# Tuning a helical minibinder against ribosomal protein uL10

The target was uL10, a protein of the large ribosomal subunit. The site was a largely nonpolar surface of helices and loops, with a few charged side chains, and the binder was a 67-residue minibinder that met it with two helices. All structures and outcomes here were computed by a prediction model, and real binding may differ.

Target sequence: MALTKEQKEKILKNLKEKIARRKAMIFVDFSGLKVKDLSDLRQRLKQAKSELLVAKKTLMKIAFKEVKVKTDPKEIKGEIALVFGFEDEISPAKVVYQFSQENENLEILGGYIESQKDEFLDAEKMITLGQLPTKKELLANLVRVFSAPTTNLVNVLEGNLKGLIYALSAIKR

Starting binder: DLMEQYKKDQKKLFKKFFIEKKIILEKNKNKPEKERQKKIKKLKKKYKKKEYKLYDYYMKKFKKLLQ

Modelled complex:
Amino acid sequence: MALTKEQKEKILKNLKEKIARRKAMIFVDFSGLKVKDLSDLRQRLKQAKSELLVAKKTLMKIAFKEVKVKTDPKEIKGEIALVFGFEDEISPAKVVYQFSQENENLEILGGYIESQKDEFLDAEKMITLGQLPTKKELLANLVRVFSAPTTNLVNVLEGNLKGLIYALSAIKR
Amino acid sequence: DLMEQYKKDQKKLFKKFFIEKKIILEKNKNKPEKERQKKIKKLKKKYKKKEYKLYDYYMKKFKKLLQ
Repeated sequence: MALTKEQKEKILKNLKEKIARRKAMIFVDFSGLKVKDLSDLRQRLKQAKSELLVAKKTLMKIAFKEVKVKTDPKEIKGEIALVFGFEDEISPAKVVYQFSQENENLEILGGYIESQKDEFLDAEKMITLGQLPTKKELLANLVRVFSAPTTNLVNVLEGNLKGLIYALSAIKR
Repeated sequence: DLMEQYKKDQKKLFKKFFIEKKIILEKNKNKPEKERQKKIKKLKKKYKKKEYKLYDYYMKKFKKLLQ
């Protein structure tokens, strides 16, 4: 069933509003992703103050022209969706990367971040971004480390260095 | 390589924090627990600020590599 003009205008308005306030916008291919898995991804994104939005490529193209995003979504193969991050540039990339490692039907295609407004980051660069530590992760680590008992500090830092490096290196995950 | 440098510098700050914490506890072992904890809280604030500054420095460097 074709969308009405009013429905298309609502979708366009929604897209433009999210593009205007996003800190990251990530293109993903969700071809073959099951409804259960898509719901899981949406929940994980919600916890990261992020959102997955599915729209037709033709509507994406119209919205992108109006807000001067240079990507042509019709040139991207597959079933694409947009992941918007609203709190920071890294968390949405981290969520979609971690999900893609668990589910082969989600693939990162690239995207944009607020600090590099006009520069499209390809899939490899977006994946690298998703592996960086967030400020939230730094804070959690600081609380854990600063609360460690003083009598055990030397042993933790020197005697169990591999364990400490693993905990601090949770970035690999 | 840049991530390893960040981790190394972060570990140096943790080591300095624990050294200063040990000194504070030893110098104030005869004082009320509340006073010792107040000084430790100030130390935590000092090093939290240092860790955030280090993070911001390295995040700028990481983002330059993406350009």

## Trial 1

The first change put isoleucine in place of Phe62, which rested against the target's Leu132 from the binder's second helix. Predicted affinity rose, and the change was kept.

Ile62 still met Leu132, while the binder's Gln67 picked up the target's Gln116. A compact aliphatic side chain apparently suited this spot, and may have let the helix end settle closer.

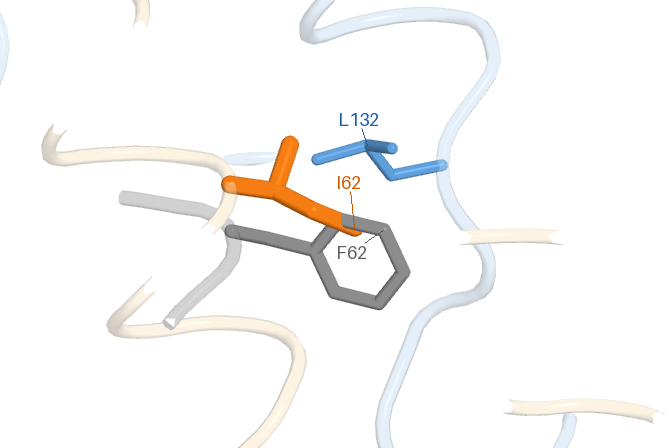
Isoleucine in place of Phe62 beside the target's Leu132, with the old side chain gray, the new one orange and target residues blue. Throughout, dashed lines are the polar contacts of just the one model drawn; some don't hold up in repeat predictions, and the text doesn't count them.

## Trial 2

Leucine went in place of Lys11, which had no steady contact, and isoleucine in place of Lys63, which formed a salt bridge with the target's Glu89 and touched Leu129. The model suggested this variant may well bind more tightly than the best design so far, and both changes stayed.

Leu11 grazed the target's Leu157. Ile63 lost the salt bridge but lay against the target's Ile90 and Leu129, keeping a backbone hydrogen bond to Gln116. Burying nonpolar surface plausibly outweighed the charge pair.

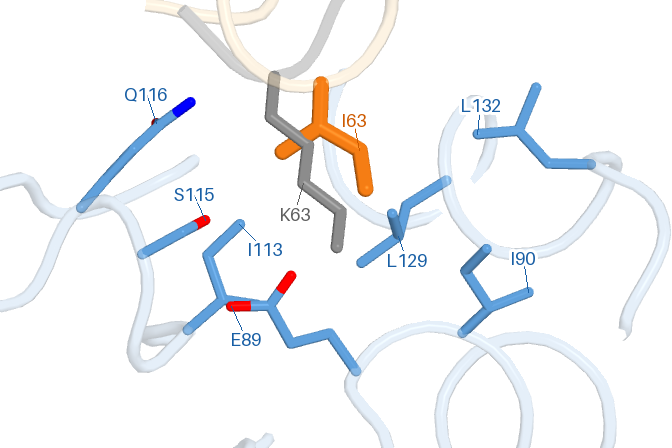
Isoleucine in place of Lys63, near the target's Glu89, Ile90, Gln116 and Leu129.

## Trial 3

Isoleucine went in place of Lys15, which leaned on the target's Leu157, and glutamine in place of Lys21, which hydrogen-bonded to the backbone of its Ala148. The binder's predicted hold loosened sharply, and both were dropped.

The model could not place this variant reliably. Glutamine, shorter and uncharged, may have served that backbone poorly, but either change could have been responsible.

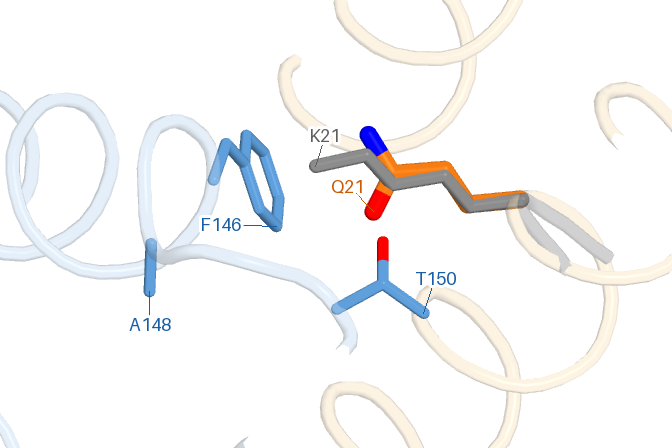
Glutamine in place of Lys21, laid onto the earlier design's pose, near the target's Phe146, Ala148 and Thr150.

## Trial 4

This trial put proline in place of Asp56, the salt-bridge partner of the target's Lys135. Predicted affinity was badly compromised, so aspartate stayed.

No dependable pose emerged. Proline removes the charge and lacks the backbone NH that a helix needs, so it probably disturbed the second helix too.

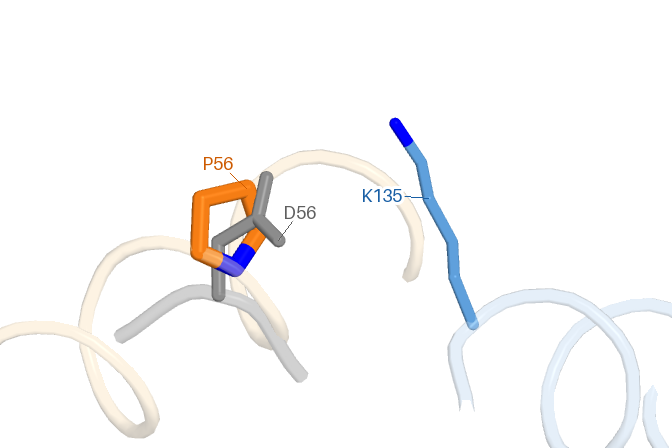
Proline in place of Asp56, beside the target's Lys135.

## Trial 5

Glutamate went in place of Lys7 and Asp9, neither steadily touching the target. Arginine went in place of Lys21, bonded to the target's Ala148 backbone, and leucine in place of Tyr52, which lay against its Leu138 and Leu142. Computed affinity came out ahead of the best design so far, and all four were carried forward.

Arg21 hydrogen-bonded to the target's Thr150 and the backbones of Phe146 and Ala148, as suits a guanidinium group with several donors. Leu52 met the target's Lys135 and Leu139, Glu7 brushed its Leu161, and Glu9 found no steady partner. Arginine is an appealing explanation, but it was not tested alone.

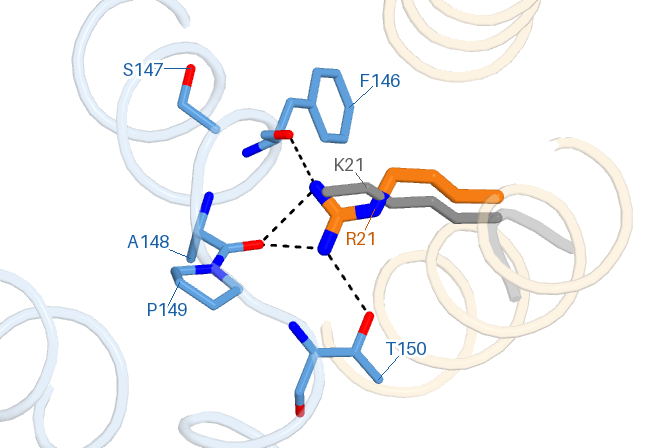
Arginine in place of Lys21, near the target's Phe146, Ala148 and Thr150.

## Trial 6

Arginine went in place of Lys48, which lay along the target's Leu139 and Leu142. Valine went in place of Leu66, which touched the target's Thr128 and Leu129 and made a backbone hydrogen bond to Lys125. The prediction was a step back, and neither was kept.

Arg48 retained only Leu139, and Val66 merely touched Lys125. Valine was probably too short to cover leucine's patch, though both changes shed contacts.

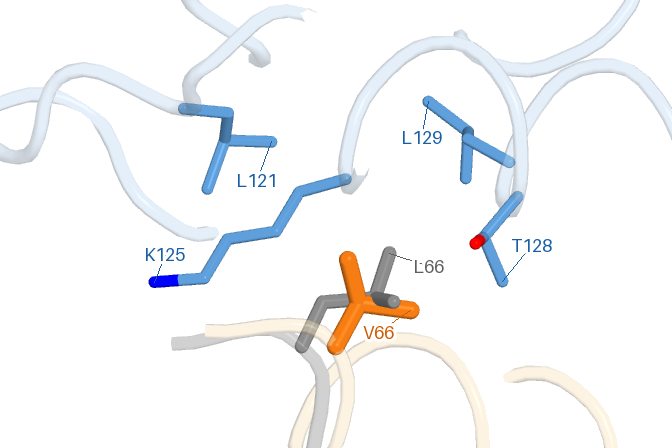
Valine in place of Leu66, near the target's Lys125, Thr128 and Leu129.

## Trial 7

Glutamate went in place of Leu11, methionine in place of Phe17, lysine in place of Glu51 and alanine in place of Ile63. The old residues had, respectively, skimmed the target's Gly159 and Leu164, met Phe146, met Leu142, and touched Leu129 while backbone-bonded to Gln116. Predicted affinity fell steeply, and the set was discarded.

The variant's position was too uncertain to read contacts from. Losing nonpolar bulk at several sites together may have been the cause.

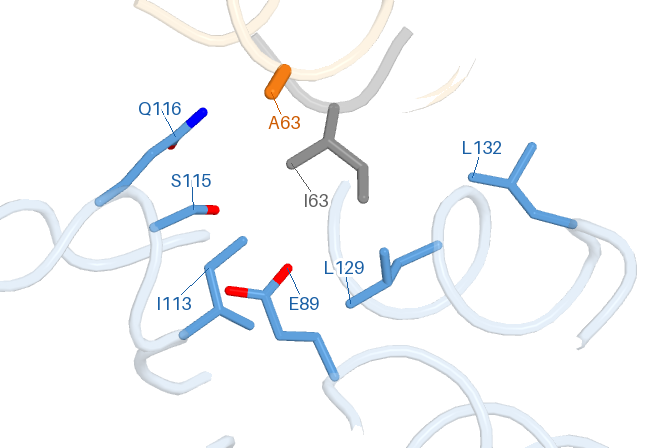
Alanine in place of Ile63, laid onto the earlier design's pose, near the target's Gln116 and Leu129.

## Trial 8

Isoleucine went in place of Leu11, lightly touching the target's Gly159 and Leu164, and tyrosine in place of Phe17, against its Phe146. This variant was expected to bind about as tightly as the best design so far, which stood.

Ile11 met the target's Leu161. Tyr17 stayed against Phe146 and added a hydrogen bond to its backbone. Both changes preserved the side chain's character, and the extra bond may only have repaid the hydroxyl's lost bonds to water.

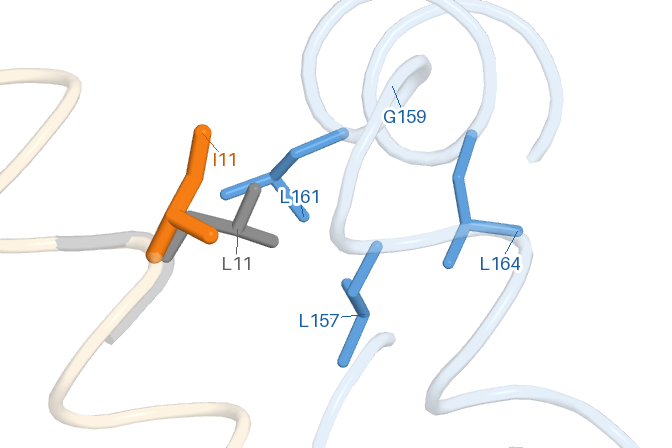
Isoleucine in place of Leu11, near the target's Gly159, Leu161 and Leu164.

## Trial 9

Isoleucine went in place of Phe14, which spanned the target's Leu142, Val145, Phe146, Leu161 and Leu164, and of Phe17, against its Phe146. Asparagine went in place of Arg21, bonded to the target's Phe146, Ala148 and Thr150, and glutamine in place of Lys48, along its Leu139 and Leu142. The modelled grip became far looser, and nothing was kept.

Ile14 reached only the target's Val145 and Leu164, although Ile17 met Val145 and Phe146. Asn21 lost the hydrogen bonds, and Gln48 lost Leu142. Smaller side chains likely left this surface underfilled.

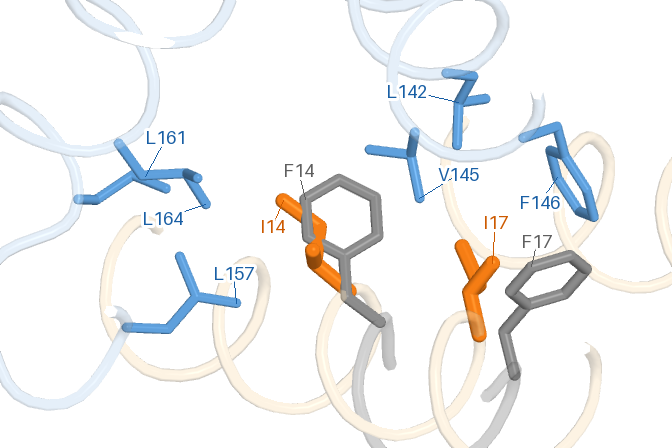
Isoleucine in place of Phe14 and Phe17, near the target's Leu142, Val145, Phe146 and Leu164.

## Trial 10

Phenylalanine went in place of Tyr55, which lay against the target's Pro133, Thr134, Lys135 and Leu138 and hydrogen-bonded to the backbones of Pro133 and Lys135. Glutamate went in place of Lys64, which grazed the target's Gln116. Expected affinity was severely compromised, and both were dropped.

Phe55 kept the ring contacts but lost the hydrogen bonds, while Glu64 still grazed Gln116. That pointed to the missing hydroxyl, although the charge reversal may have contributed.

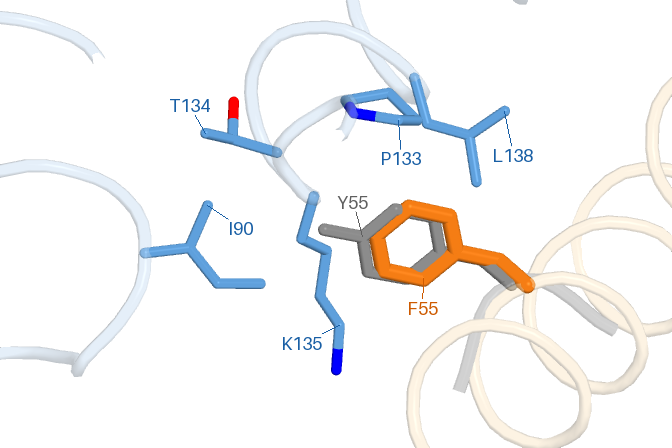
Phenylalanine in place of Tyr55, near the target's Pro133, Thr134, Lys135 and Leu138.

## Trial 11

Next came glutamine in place of Tyr55, whose ring and hydroxyl engaged the target from Pro133 to Lys135. Predicted affinity came out far behind, so tyrosine remained.

The model found no convincing placement. Glutamine can form hydrogen bonds but lacks tyrosine's ring and reach, suggesting that polarity alone was not enough.

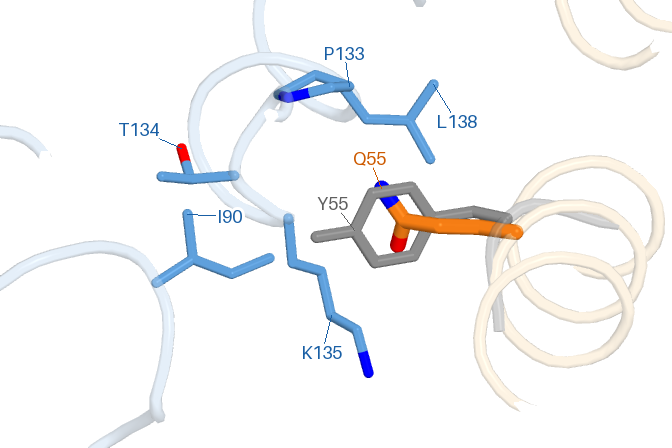
Glutamine in place of Tyr55, laid onto the earlier design's pose, near the target's Pro133, Lys135 and Leu138.

## Trial 12

Tyrosine went in place of Phe18, against the target's Val145 and Leu153, and phenylalanine in place of Glu51, against its Leu142. The prediction showed essentially no difference, and neither was adopted.

Tyr18 added the target's Thr150 and a hydrogen bond to the Val145 backbone, and Phe51 added its Phe146. But the binder's Phe14 lost Phe146 and its Lys48 lost Leu142, so the gains may have simply displaced existing contacts.

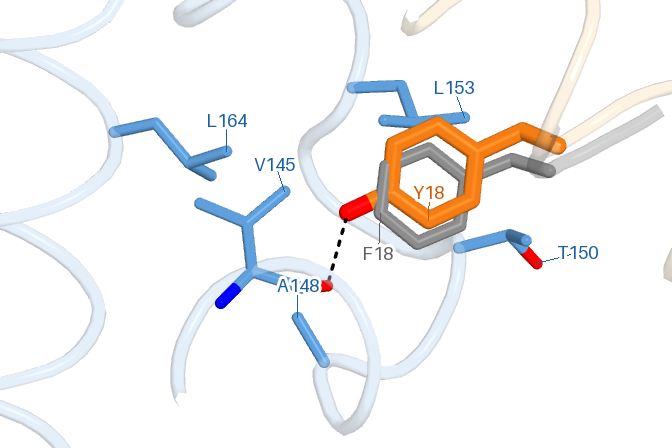
Tyrosine in place of Phe18, near the target's Val145, Thr150 and Leu153.

## Trial 13

Leucine went in place of Phe17 and Glu51, which touched the target's Phe146 and Leu142 respectively. Asparagine went in place of Arg21, bonded around the target's Ala148, and glutamate in place of Lys64, near its Gln116. Computed affinity fell, and the set was rejected.

Leu17 added the target's Val145, Leu51 added its Leu138, and Glu64 stayed peripheral. However, Asn21 touched Phe146 without hydrogen-bonding, and the binder's Phe14 and Tyr47 lost that target ring. The new contacts apparently could not compensate.

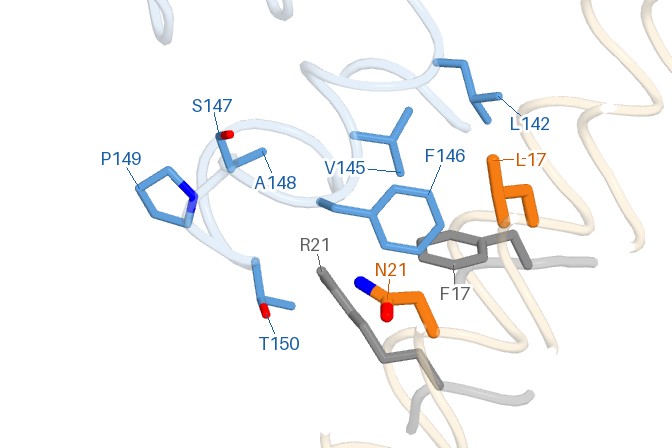
Asparagine in place of Arg21 and leucine in place of Phe17, near the target's Val145, Phe146, Ala148 and Thr150.

## Trial 14

Leucine went in place of Lys44, against the target's Phe146, and phenylalanine in place of Leu66, against its Thr128 and Leu129. The model suggested this variant may well bind less tightly than the best design so far, and it was set aside.

Leu44 kept Phe146, and Phe66 extended to the target's Leu121. The binder's Lys48 lost the target's Leu142, but the contacts did not clearly explain the decline.

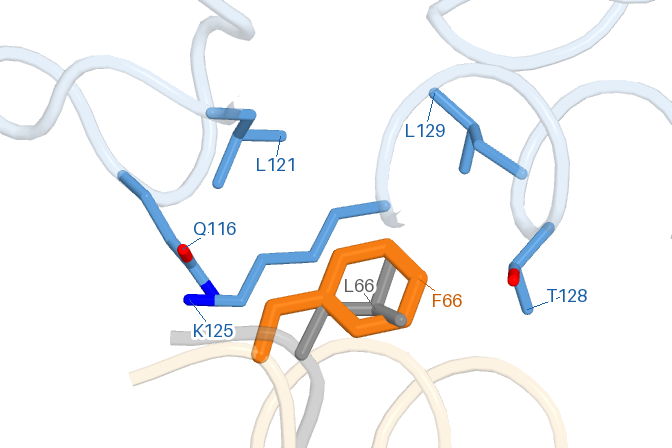
Phenylalanine in place of Leu66, near the target's Leu121, Lys125, Thr128 and Leu129.

## Trial 15

Lysine went in place of Arg21 and tryptophan in place of Tyr55, both hydrogen-bonded to the target's backbone. Tyrosine went in place of Leu66 and lysine in place of Gln67, both backbone-bonded to the target's Lys125. The predicted hold loosened greatly, and none was retained.

Lys21 lost the hydrogen bond to the target's Thr150, and Tyr66 and Lys67 lost theirs to Lys125. Trp55 bonded to the target's Pro133 but not Lys135, and the binder's Asp56 lost its salt bridge. The bulkier ring may have upset that polar network.

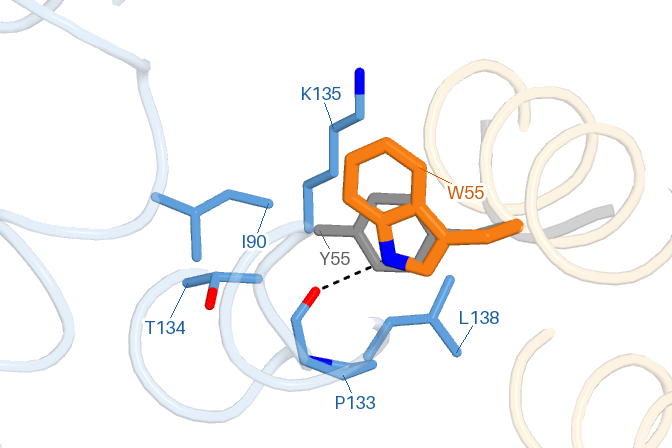
Tryptophan in place of Tyr55, near the target's Pro133, Thr134, Lys135 and Leu138.

## Trial 16

Methionine went in place of Tyr6, which skimmed the target's Leu138, and of Ile63, against its Leu129. Glutamate went in place of Phe17, against the target's Phe146, and tryptophan in place of Tyr55, bonded to its Pro133 and Lys135. Predicted affinity was heavily compromised, and all were dropped.

No trustworthy pose was obtained. A charge beside the target's Phe146 and the loss of the binder's Tyr55 were both plausible causes.

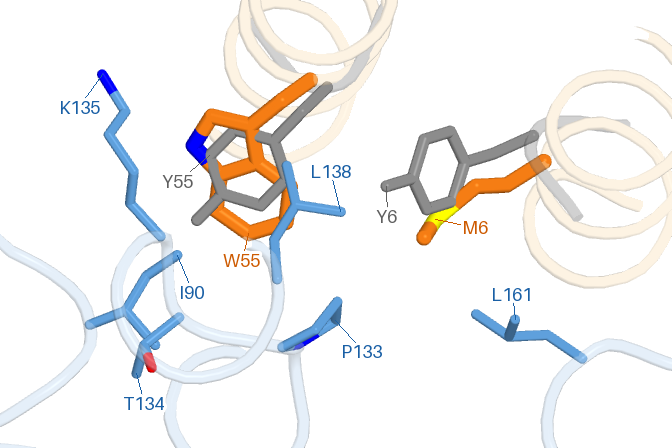
Tryptophan in place of Tyr55 and methionine in place of Tyr6, laid onto the earlier design's pose, near the target's Pro133, Lys135, Leu138 and Leu161.

## Trial 17

Phenylalanine went in place of Tyr47, against the target's Phe146, and lysine in place of Asp56, paired with its Lys135. Modelled affinity came out far behind the best design so far, and neither was kept.

Phe47 still touched Phe146, though the binder's Phe14 no longer did, and Lys56 had no steady partner. Trading attraction to Lys135 for repulsion was the likelier cause.

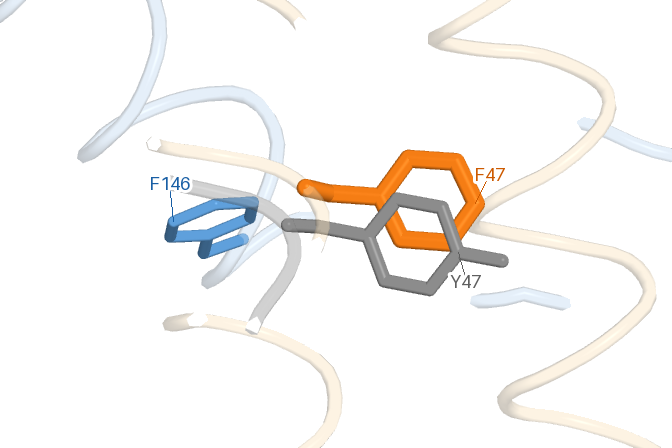
Phenylalanine in place of Tyr47, beside the target's Phe146.

## What this target wants

The best design overall came from trial 5, carrying Glu7, Glu9, Leu11, Arg21, Leu52, Ile62 and Ile63. It was predicted to bind far better than the start, with a confidently modelled interface.

Final binder: DLMEQYEKEQLKLFKKFFIERKIILEKNKNKPEKERQKKIKKLKKKYKKKELKLYDYYMKKIIKLLQ

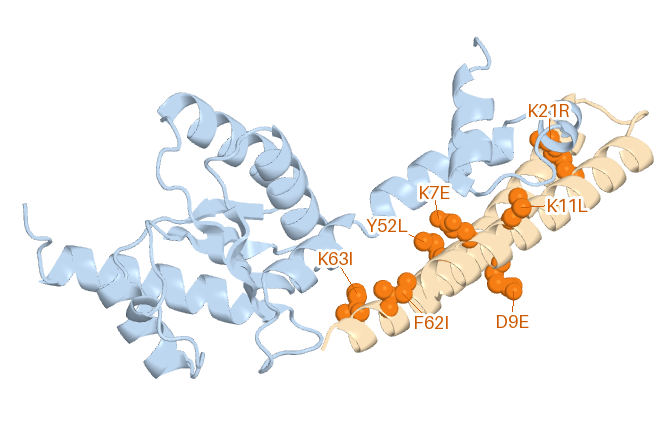
The whole final complex, with the target pale blue, the binder pale orange and side chains that differ from the start as orange spheres.

The predictions favored aromatic rings at binder positions 14, 17 and 18, covering the nonpolar surface around the target's Val145 and Phe146, with tyrosine tolerated at 17 and 18. At binder position 21, they favored arginine, which reached the target's backbone and Thr150.

On the second helix, they favored Tyr55, offering both ring and hydroxyl, and Asp56 opposite the target's Lys135. They also favored medium-sized aliphatic residues at binder positions 52, 62, 63 and 66, the last three covering the target's Leu129 and Leu132.

The predictions argued against replacing the binder's Tyr55, putting proline or a positive charge at 56, shortening Arg21, shrinking the first helix's rings or resizing Leu66, though much of that evidence came from combined changes. Extra contacts alone did not ensure better predicted binding.